Client: The target is a bacterial DUF3037 domain-containing protein.

Target sequence: MPTLHTYDYAVIRVVPRVEREEFINVGVIVSCPGARHLEAAIEIDPARLRAFAPALDQEALQPWLDAIVAICRGDANAGPIAQLPARARFHFLTAKRSSVVQMSSTHVGRTTDPAGVVEHLMTKMVRVPE

Starting nanobody: EVQLVESGGGLVQPGGSLTLSCAASGFTSSDDMMAWYRQAPGKKRELVAAIVPFFFFWYMDSVKGRFTISRDNAKNSVYLQMNSLRAEDTAVYYCARTDYEDLLIRSWGQGTLVTVSS

Folding the sequences together gives this model.
Amino acid sequence: MPTLHTYDYAVIRVVPRVEREEFINVGVIVSCPGARHLEAAIEIDPARLRAFAPALDQEALQPWLDAIVAICRGDANAGPIAQLPARARFHFLTAKRSSVVQMSSTHVGRTTDPAGVVEHLMTKMVRVPE
Amino acid sequence: EVQLVESGGGLVQPGGSLTLSCAASGFTSSDDMMAWYRQAPGKKRELVAAIVPFFFFWYMDSVKGRFTISRDNAKNSVYLQMNSLRAEDTAVYYCARTDYEDLLIRSWGQGTLVTVSS
Repeated sequence: MPTLHTYDYAVIRVVPRVEREEFINVGVIVSCPGARHLEAAIEIDPARLRAFAPALDQEALQPWLDAIVAICRGDANAGPIAQLPARARFHFLTAKRSSVVQMSSTHVGRTTDPAGVVEHLMTKMVRVPE
Repeated sequence: EVQLVESGGGLVQPGGSLTLSCAASGFTSSDDMMAWYRQAPGKKRELVAAIVPFFFFWYMDSVKGRFTISRDNAKNSVYLQMNSLRAEDTAVYYCARTDYEDLLIRSWGQGTLVTVSS
């Protein structure tokens, strides 16, 4: 029988002006400890982001977003946070911050396919419906 | 009075190496995203390498494996080690400081010229 896993996730947001509380979803972070799965995915439509935040330097945004993915992956050369256990990495990344890149509250789901959750959530939460 | 002063540019042959330095004053460089940009004549300025807080090192694709960004906190300085240089790396290189909270570039250096030529 397929094992049913509980996972946590947060949505990655670009918040150009924190005081206005306006944001656009650009990615997700998924943690499934029972499957030893921690993954992030980011997808930005440059035109949509430019229309939403015309003053935002999208080039300066990219290193920050890439750091999130590398820390989730635990890359050997992605600094000391990336070397922590996966649970600690998830909690570090999802901590509340007053910054242009923020996370939603964490949410809980269940799945028999932990590896498929990121793509599922990207479709639901990030990509613009046709 | 934030100041960024680049140095270390020069003329170098293809395949050669060069180390750029960026001395920072008026702030502690470890608190912000520090970056190297470059601009070739007639081209758009482009982000080359950056240090994101918590020691994450970022590189544009064309320089990965050839360039290394590093920091010396005691000297409040950031470096760009450039190896295996190519003619396409010819540009004025700029050091920049970016506030991680709003991603605004707060400071630029004056630039240092790197020429890769036979």

Consultant: Every structure and binding change here is a computational prediction, not an observation.

Client: Numbering sequentially along each chain, does the nanobody mutant Trp58→Tyr outperform the starting sequence?

Consultant: No, it is predicted to underperform. In CDR2, Trp58 rests against target Pro63 and Asp66 and hydrogen-bonds to the latter. The smaller tyrosine may fit less well, but the mutant has no reliable pose.

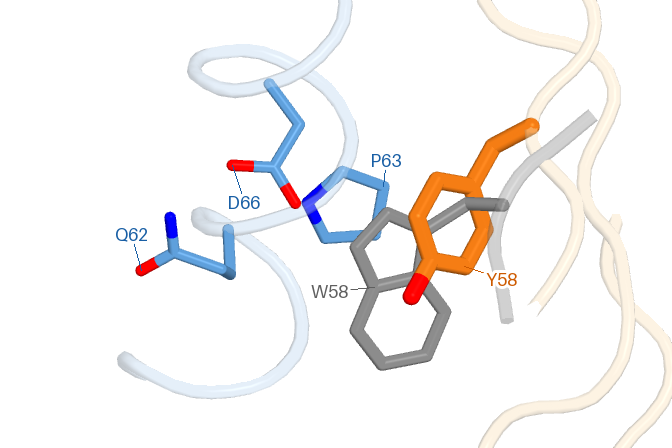
Trp58→Tyr near target Pro63 and Asp66, with the old side chain gray, the new orange and target residues blue. In every panel, a dashed line is a polar contact in that particular model; the description keeps to bonds found in a majority of the models.

Client: Does Trp58→Lys damage binding?

Consultant: It does; predicted binding suffers. Lysine could in principle pair with target Asp66, but no dependable pose emerges. Charge apparently cannot replace the ring.

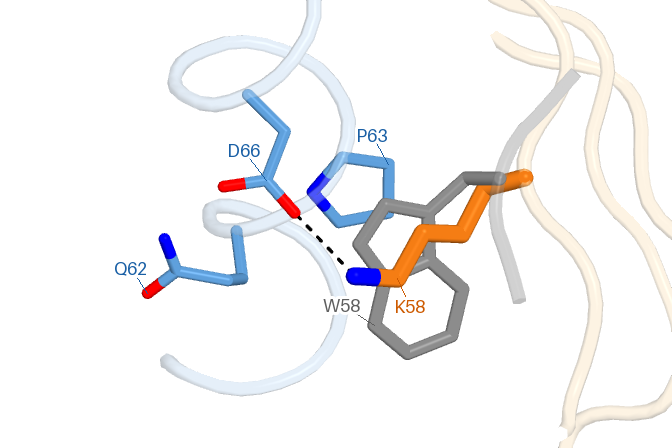
Trp58→Lys near target Pro63 and Asp66.

Client: Does Met33→Leu + Val52→Phe gain affinity?

Consultant: No, it reduces predicted affinity. Met33 in CDR1 touches target Ala60 and Pro63, and Val52 in CDR2 touches target Pro63 and Trp64. The mutant's placement is uncertain, and neither edit can be blamed alone.

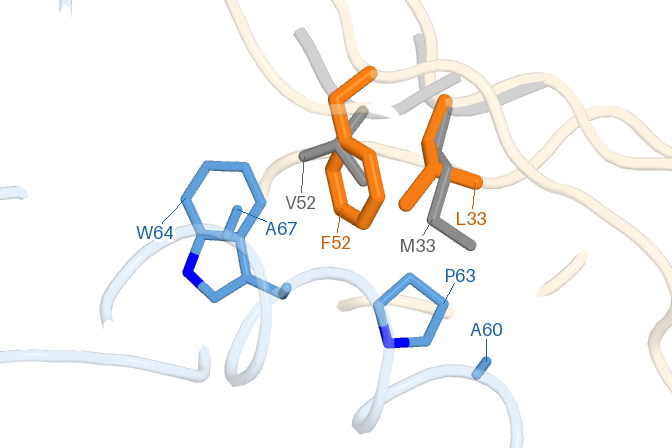
Met33→Leu + Val52→Phe overlaid on the parent pose, near target Ala60, Pro63 and Trp64.

Client: Does Tyr100→Asp outperform the parent sequence?

Consultant: Yes, it is predicted to, and it becomes the parent sequence. This CDR3 position keeps its contact with target Trp64 and adds a backbone-to-backbone hydrogen bond with target Val100. The smaller residue may let the two main chains meet.

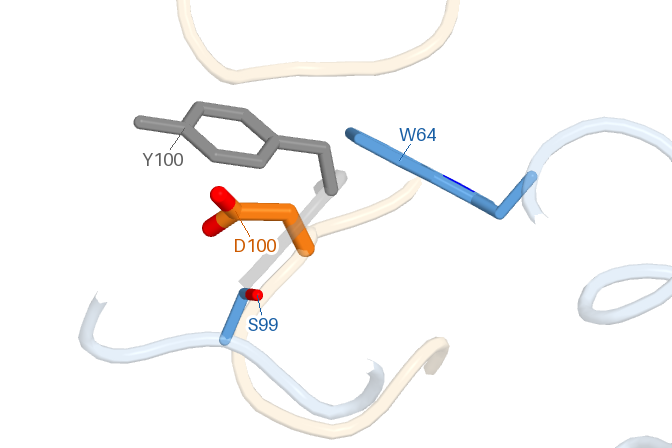
Tyr100→Asp near target Trp64 and Ser99.

Client: Does Val52→Tyr damage binding?

Consultant: It does; modelled binding suffers badly. Valine's space beside target Pro63 and Trp64 may be too tight for a ring, though there is no trustworthy pose to confirm it.

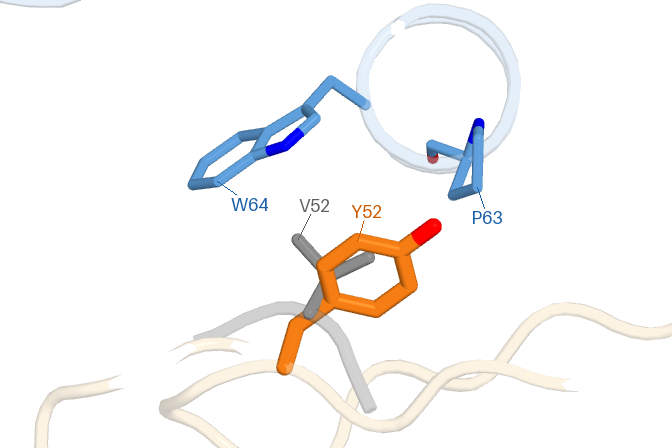
Val52→Tyr overlaid on the parent pose, near target Pro63 and Trp64.

Client: Does Val52→Ile + Glu101→Trp raise affinity?

Consultant: No, predicted affinity falls sharply. Glu101 in CDR3 only grazes target Pro16, Val18 and the Ser98–Val100 loop. Bulk is added both there and against target Pro63 and Trp64, but with the complex unresolved, either edit could be responsible.

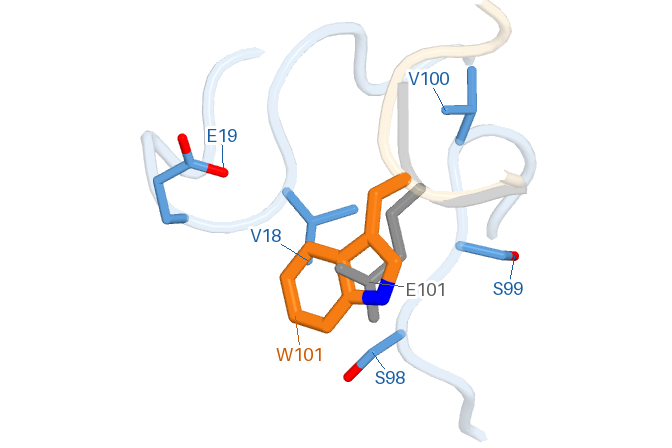
Glu101→Trp near target Val18, Ser98, Ser99 and Val100.

Client: Does Val52→Gly bind better than the parent sequence?

Consultant: No, it is predicted to bind far worse, with no settled pose. Glycine removes the side chain that meets target Pro63 and Trp64 and loosens the backbone. Taken with tyrosine, this suggests the position needs something of valine's size.

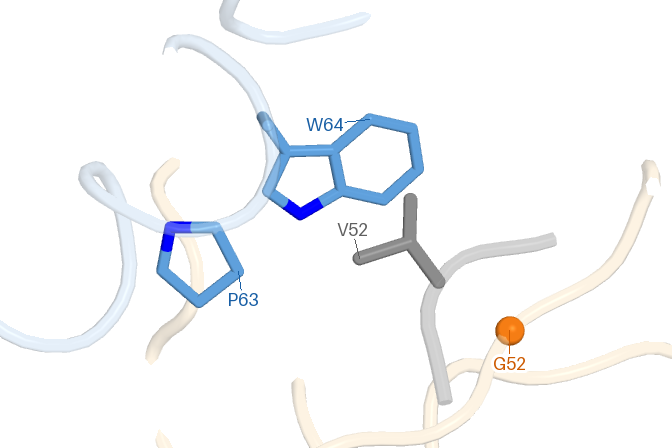
Val52→Gly overlaid on the parent pose, near target Pro63 and Trp64.

Client: Does Trp58→Tyr damage binding now that the binder carries Asp100?

Consultant: It doesn't; predicted binding is stable, and the parent sequence keeps tryptophan. Tyrosine touches target Asp66 but loses the hydrogen bond and the Pro63 contact. Binder Met33 releases target Ala60, and binder Leu47 releases target Glu59. In possible compensation, binder Phe54 reaches target Arg97, binder Phe56 reaches target Ile71, and binder Glu101 forms a main-chain hydrogen bond with target Val18. An edit's cost can depend on its background.

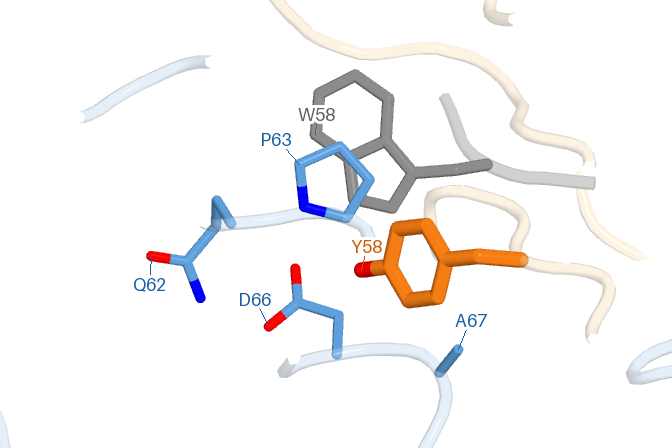
Trp58→Tyr near target Pro63, Asp66 and Ala67.

Client: Is Asp100→Lys a gain-of-affinity edit?

Consultant: No, predicted affinity is about unchanged, so aspartate stays. Lysine keeps the contact with target Trp64 and the backbone bond to target Val100, while adding contact with Ser99 and a hydrogen bond to the Ser98 backbone in that target loop. Since opposite charges do equally well, the shared backbone bond probably matters more.

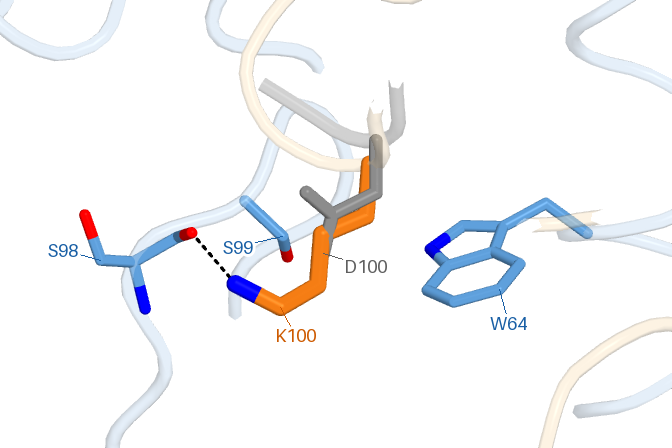
Asp100→Lys near target Trp64, Ser98 and Ser99.

Client: Does Val52→Tyr + Leu103→Tyr outperform the parent sequence?

Consultant: No, it falls far behind in the predictions and cannot be placed reliably. Leu103 in CDR3 occupies a nonpolar patch of target Leu56, Ala60, Leu61 and Val100. Val52→Tyr is very costly alone, so this says little about tyrosine at 103.

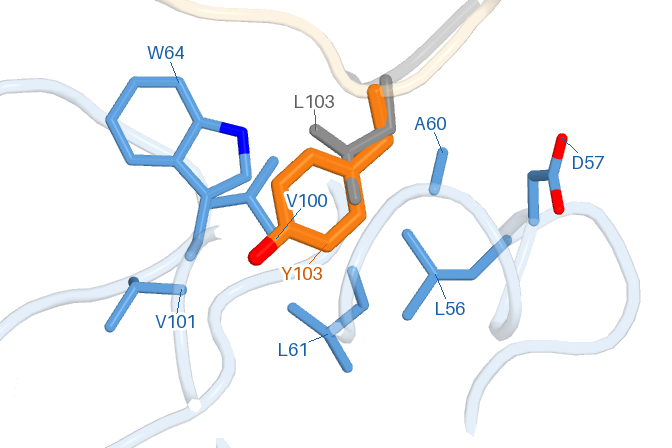
Leu103→Tyr overlaid on the parent pose, near target Leu56, Ala60, Leu61 and Val100.

Client: Does Met33→Val + Val52→Gly harm binding?

Consultant: It does; computed binding suffers heavily, leaving the pose uncertain. In this parent sequence, Met33 lies against target Ala60, Pro63 and Trp64. Both edits shorten side chains facing that helix, although the glycine alone could explain the loss.

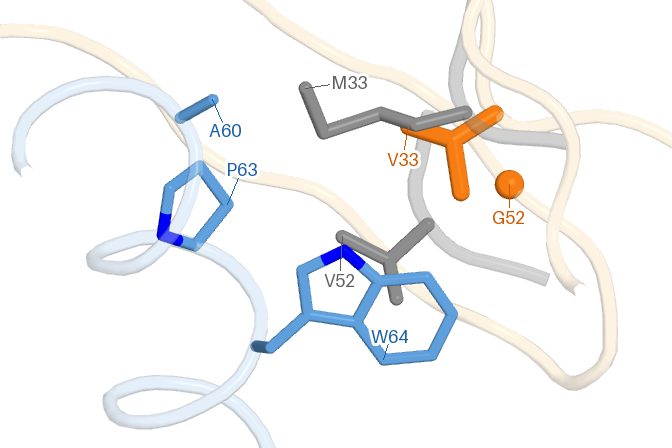
Met33→Val + Val52→Gly overlaid on the parent pose, near target Ala60, Pro63 and Trp64.

Client: Does Met33→Val + Glu101→Leu improve affinity?

Consultant: No, expected affinity drops steeply. Valine may lack methionine's reach to the target helix, and leucine puts a nonpolar group near target Ser98 and Ser99. Without a firm pose or separate mutants, both explanations are tentative.

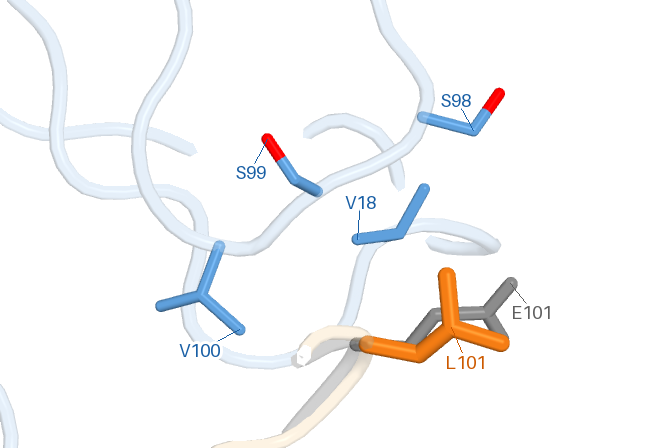
Glu101→Leu near target Val18, Ser98, Ser99 and Val100.

Client: Does Phe54→Tyr + Phe56→Ile beat the parent sequence?

Consultant: No, it is predicted to do far worse. In CDR2, Phe54 meets target Phe92, while Phe56 covers target Asp66, Ala67, Ala70 and Ala78. Either adding a hydroxyl or removing a ring could upset this largely nonpolar packing, but the new contacts are unknown.

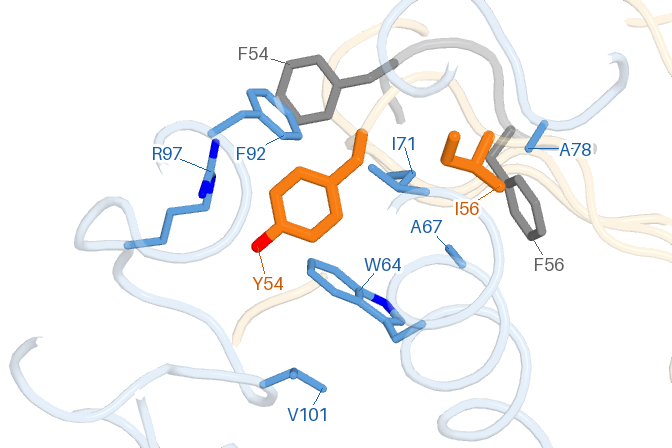
Phe54→Tyr + Phe56→Ile near target Ala67, Ala78 and Phe92.

Client: Does Phe56→Pro damage binding?

Consultant: It does; predicted binding suffers severely, and no convincing pose appears. Proline removes the broad aromatic face over the target's alanines and may also distort CDR2.

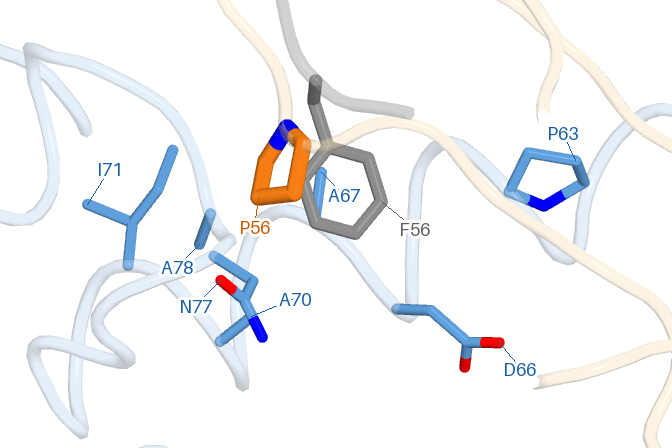
Phe56→Pro overlaid on the parent pose, near target Asp66, Ala67, Ala70 and Ala78.

Client: Is Phe54→Met a gain-of-affinity edit?

Consultant: Yes, predicted affinity improves, and the edit joins the parent sequence. Methionine keeps the contact with target Phe92 and adds target Trp64 and Ile71. Its flexible chain probably fits among them better than a rigid ring.

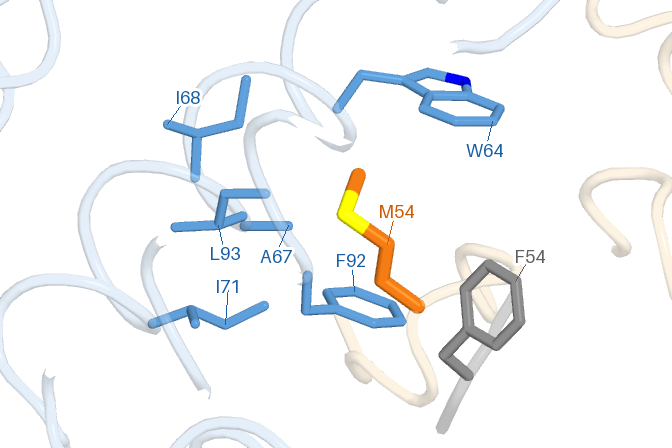
Phe54→Met near target Trp64, Ile71 and Phe92.

Client: Does Met34→Asp + Leu103→Met outperform the parent sequence?

Consultant: Yes, it is predicted to, and both edits carry forward. Met103 retains leucine's nonpolar patch and also reaches target Trp64. Position 34 in CDR1 makes no lasting target contact before or after. Packing shifts too: binder Met33 and Phe55 gain target Trp64, and Phe55 also gains target Ile71, while binder Pro53 and Met54 leave Trp64 and binder Val52 leaves target Pro63. Met103 offers the more visible explanation, but neither edit is isolated.

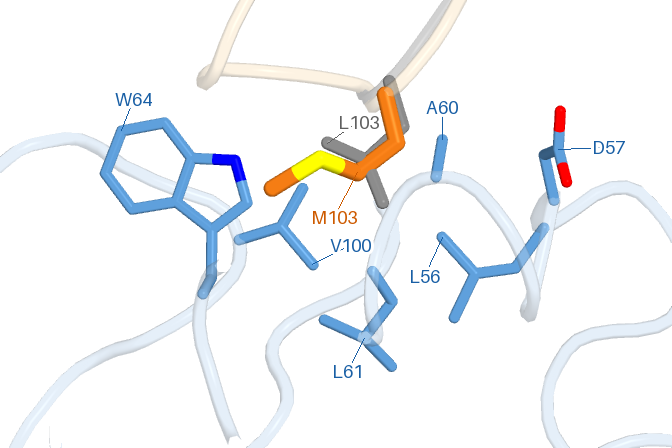
Leu103→Met near target Leu56, Ala60, Leu61, Trp64 and Val100.

Client: Does Met54→Gly + Met103→Phe damage binding?

Consultant: It does; modelled binding suffers greatly, and the nanobody sits differently. Met54 now only brushes target Pro80 and Ile81, and glycine makes no consistent contact. Phe103 lands on target Ile71 and Phe92, away from methionine's patch. Either edit could drive the shift.

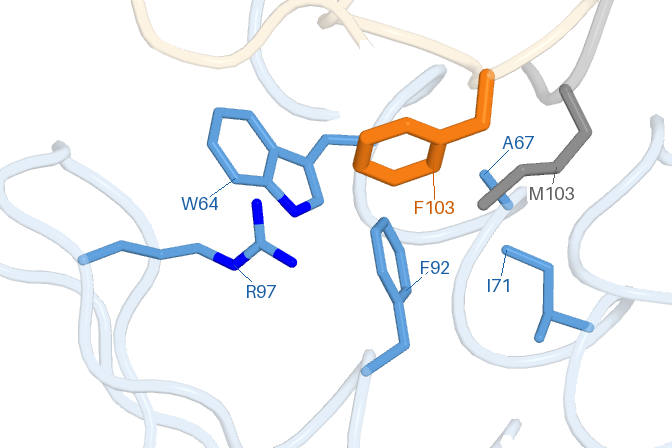
Met103→Phe with the parent binder overlaid on the new pose, near target Ile71 and Phe92.

Client: Does the reversal Met54→Phe gain affinity?

Consultant: No, it greatly reduces predicted affinity. Phenylalanine regains target Phe92, but neighboring binder Phe55 loses target Trp64, Ile71 and Phe92. Binder Val52 and Pro53 recover their earlier contacts, and binder Tyr37 hydrogen-bonds to target Asp57, apparently without making up the loss. A ring at 54 may displace a more useful ring at 55.

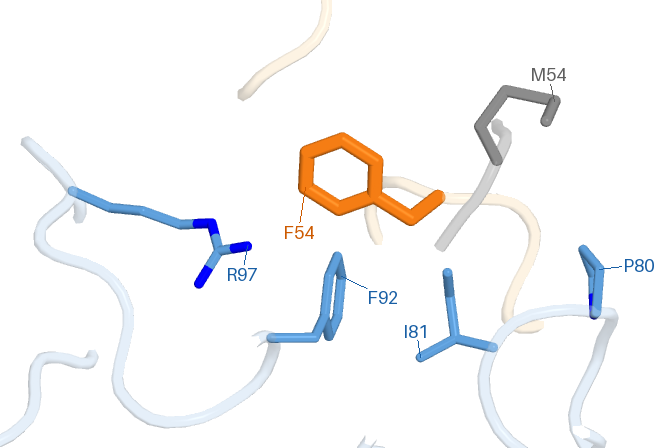
Met54→Phe near target Pro80, Ile81 and Phe92.

Client: Which sequence is best overall?

Consultant: The one carrying Met34→Asp + Phe54→Met + Tyr100→Asp + Leu103→Met. It is predicted to bind far better than the start, with a confidently modelled interface.

Final sequence: EVQLVESGGGLVQPGGSLTLSCAASGFTSSDDMDAWYRQAPGKKRELVAAIVPMFFFWYMDSVKGRFTISRDNAKNSVYLQMNSLRAEDTAVYYCARTDDEDMLIRSWGQGTLVTVSS

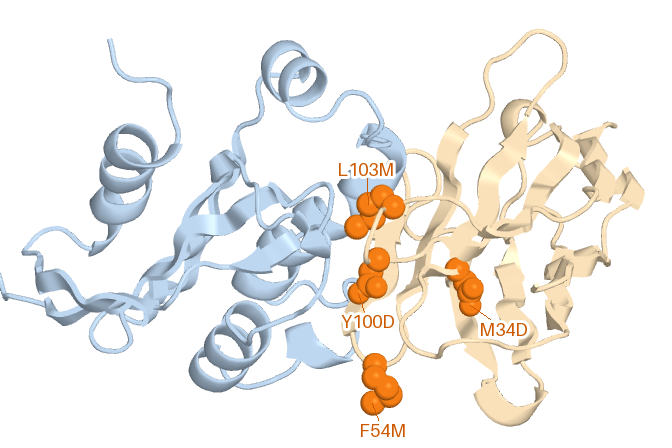
The final complex, with the target pale blue, the binder pale orange and side chains that differ from the start as orange spheres.

Client: What does this target want from a binder?

Consultant: The predictions favor nonpolar packing around target Pro63 and Trp64, supplied by binder Met33, Ala50, a compact Val52, and aromatic Phe55, Phe56 and Trp58, which also hydrogen-bonds to target Asp66. They prefer flexible methionine to phenylalanine at binder position 54. Met103, introduced together with Asp34, covers the patch around target Leu61.

Backbone hydrogen bonds complete the interface: binder Leu47 to target Glu59, binder Phe57 to target Ala78, and binder position 100 to target Val100, where aspartate and lysine serve alike.

The predictions disfavor glycine or tyrosine at binder position 52, proline at 56 and lysine at 58, where tyrosine at best breaks even. Replacing Met33 or Glu101, or putting a ring at 103, also warrants caution, though that evidence comes only from paired edits.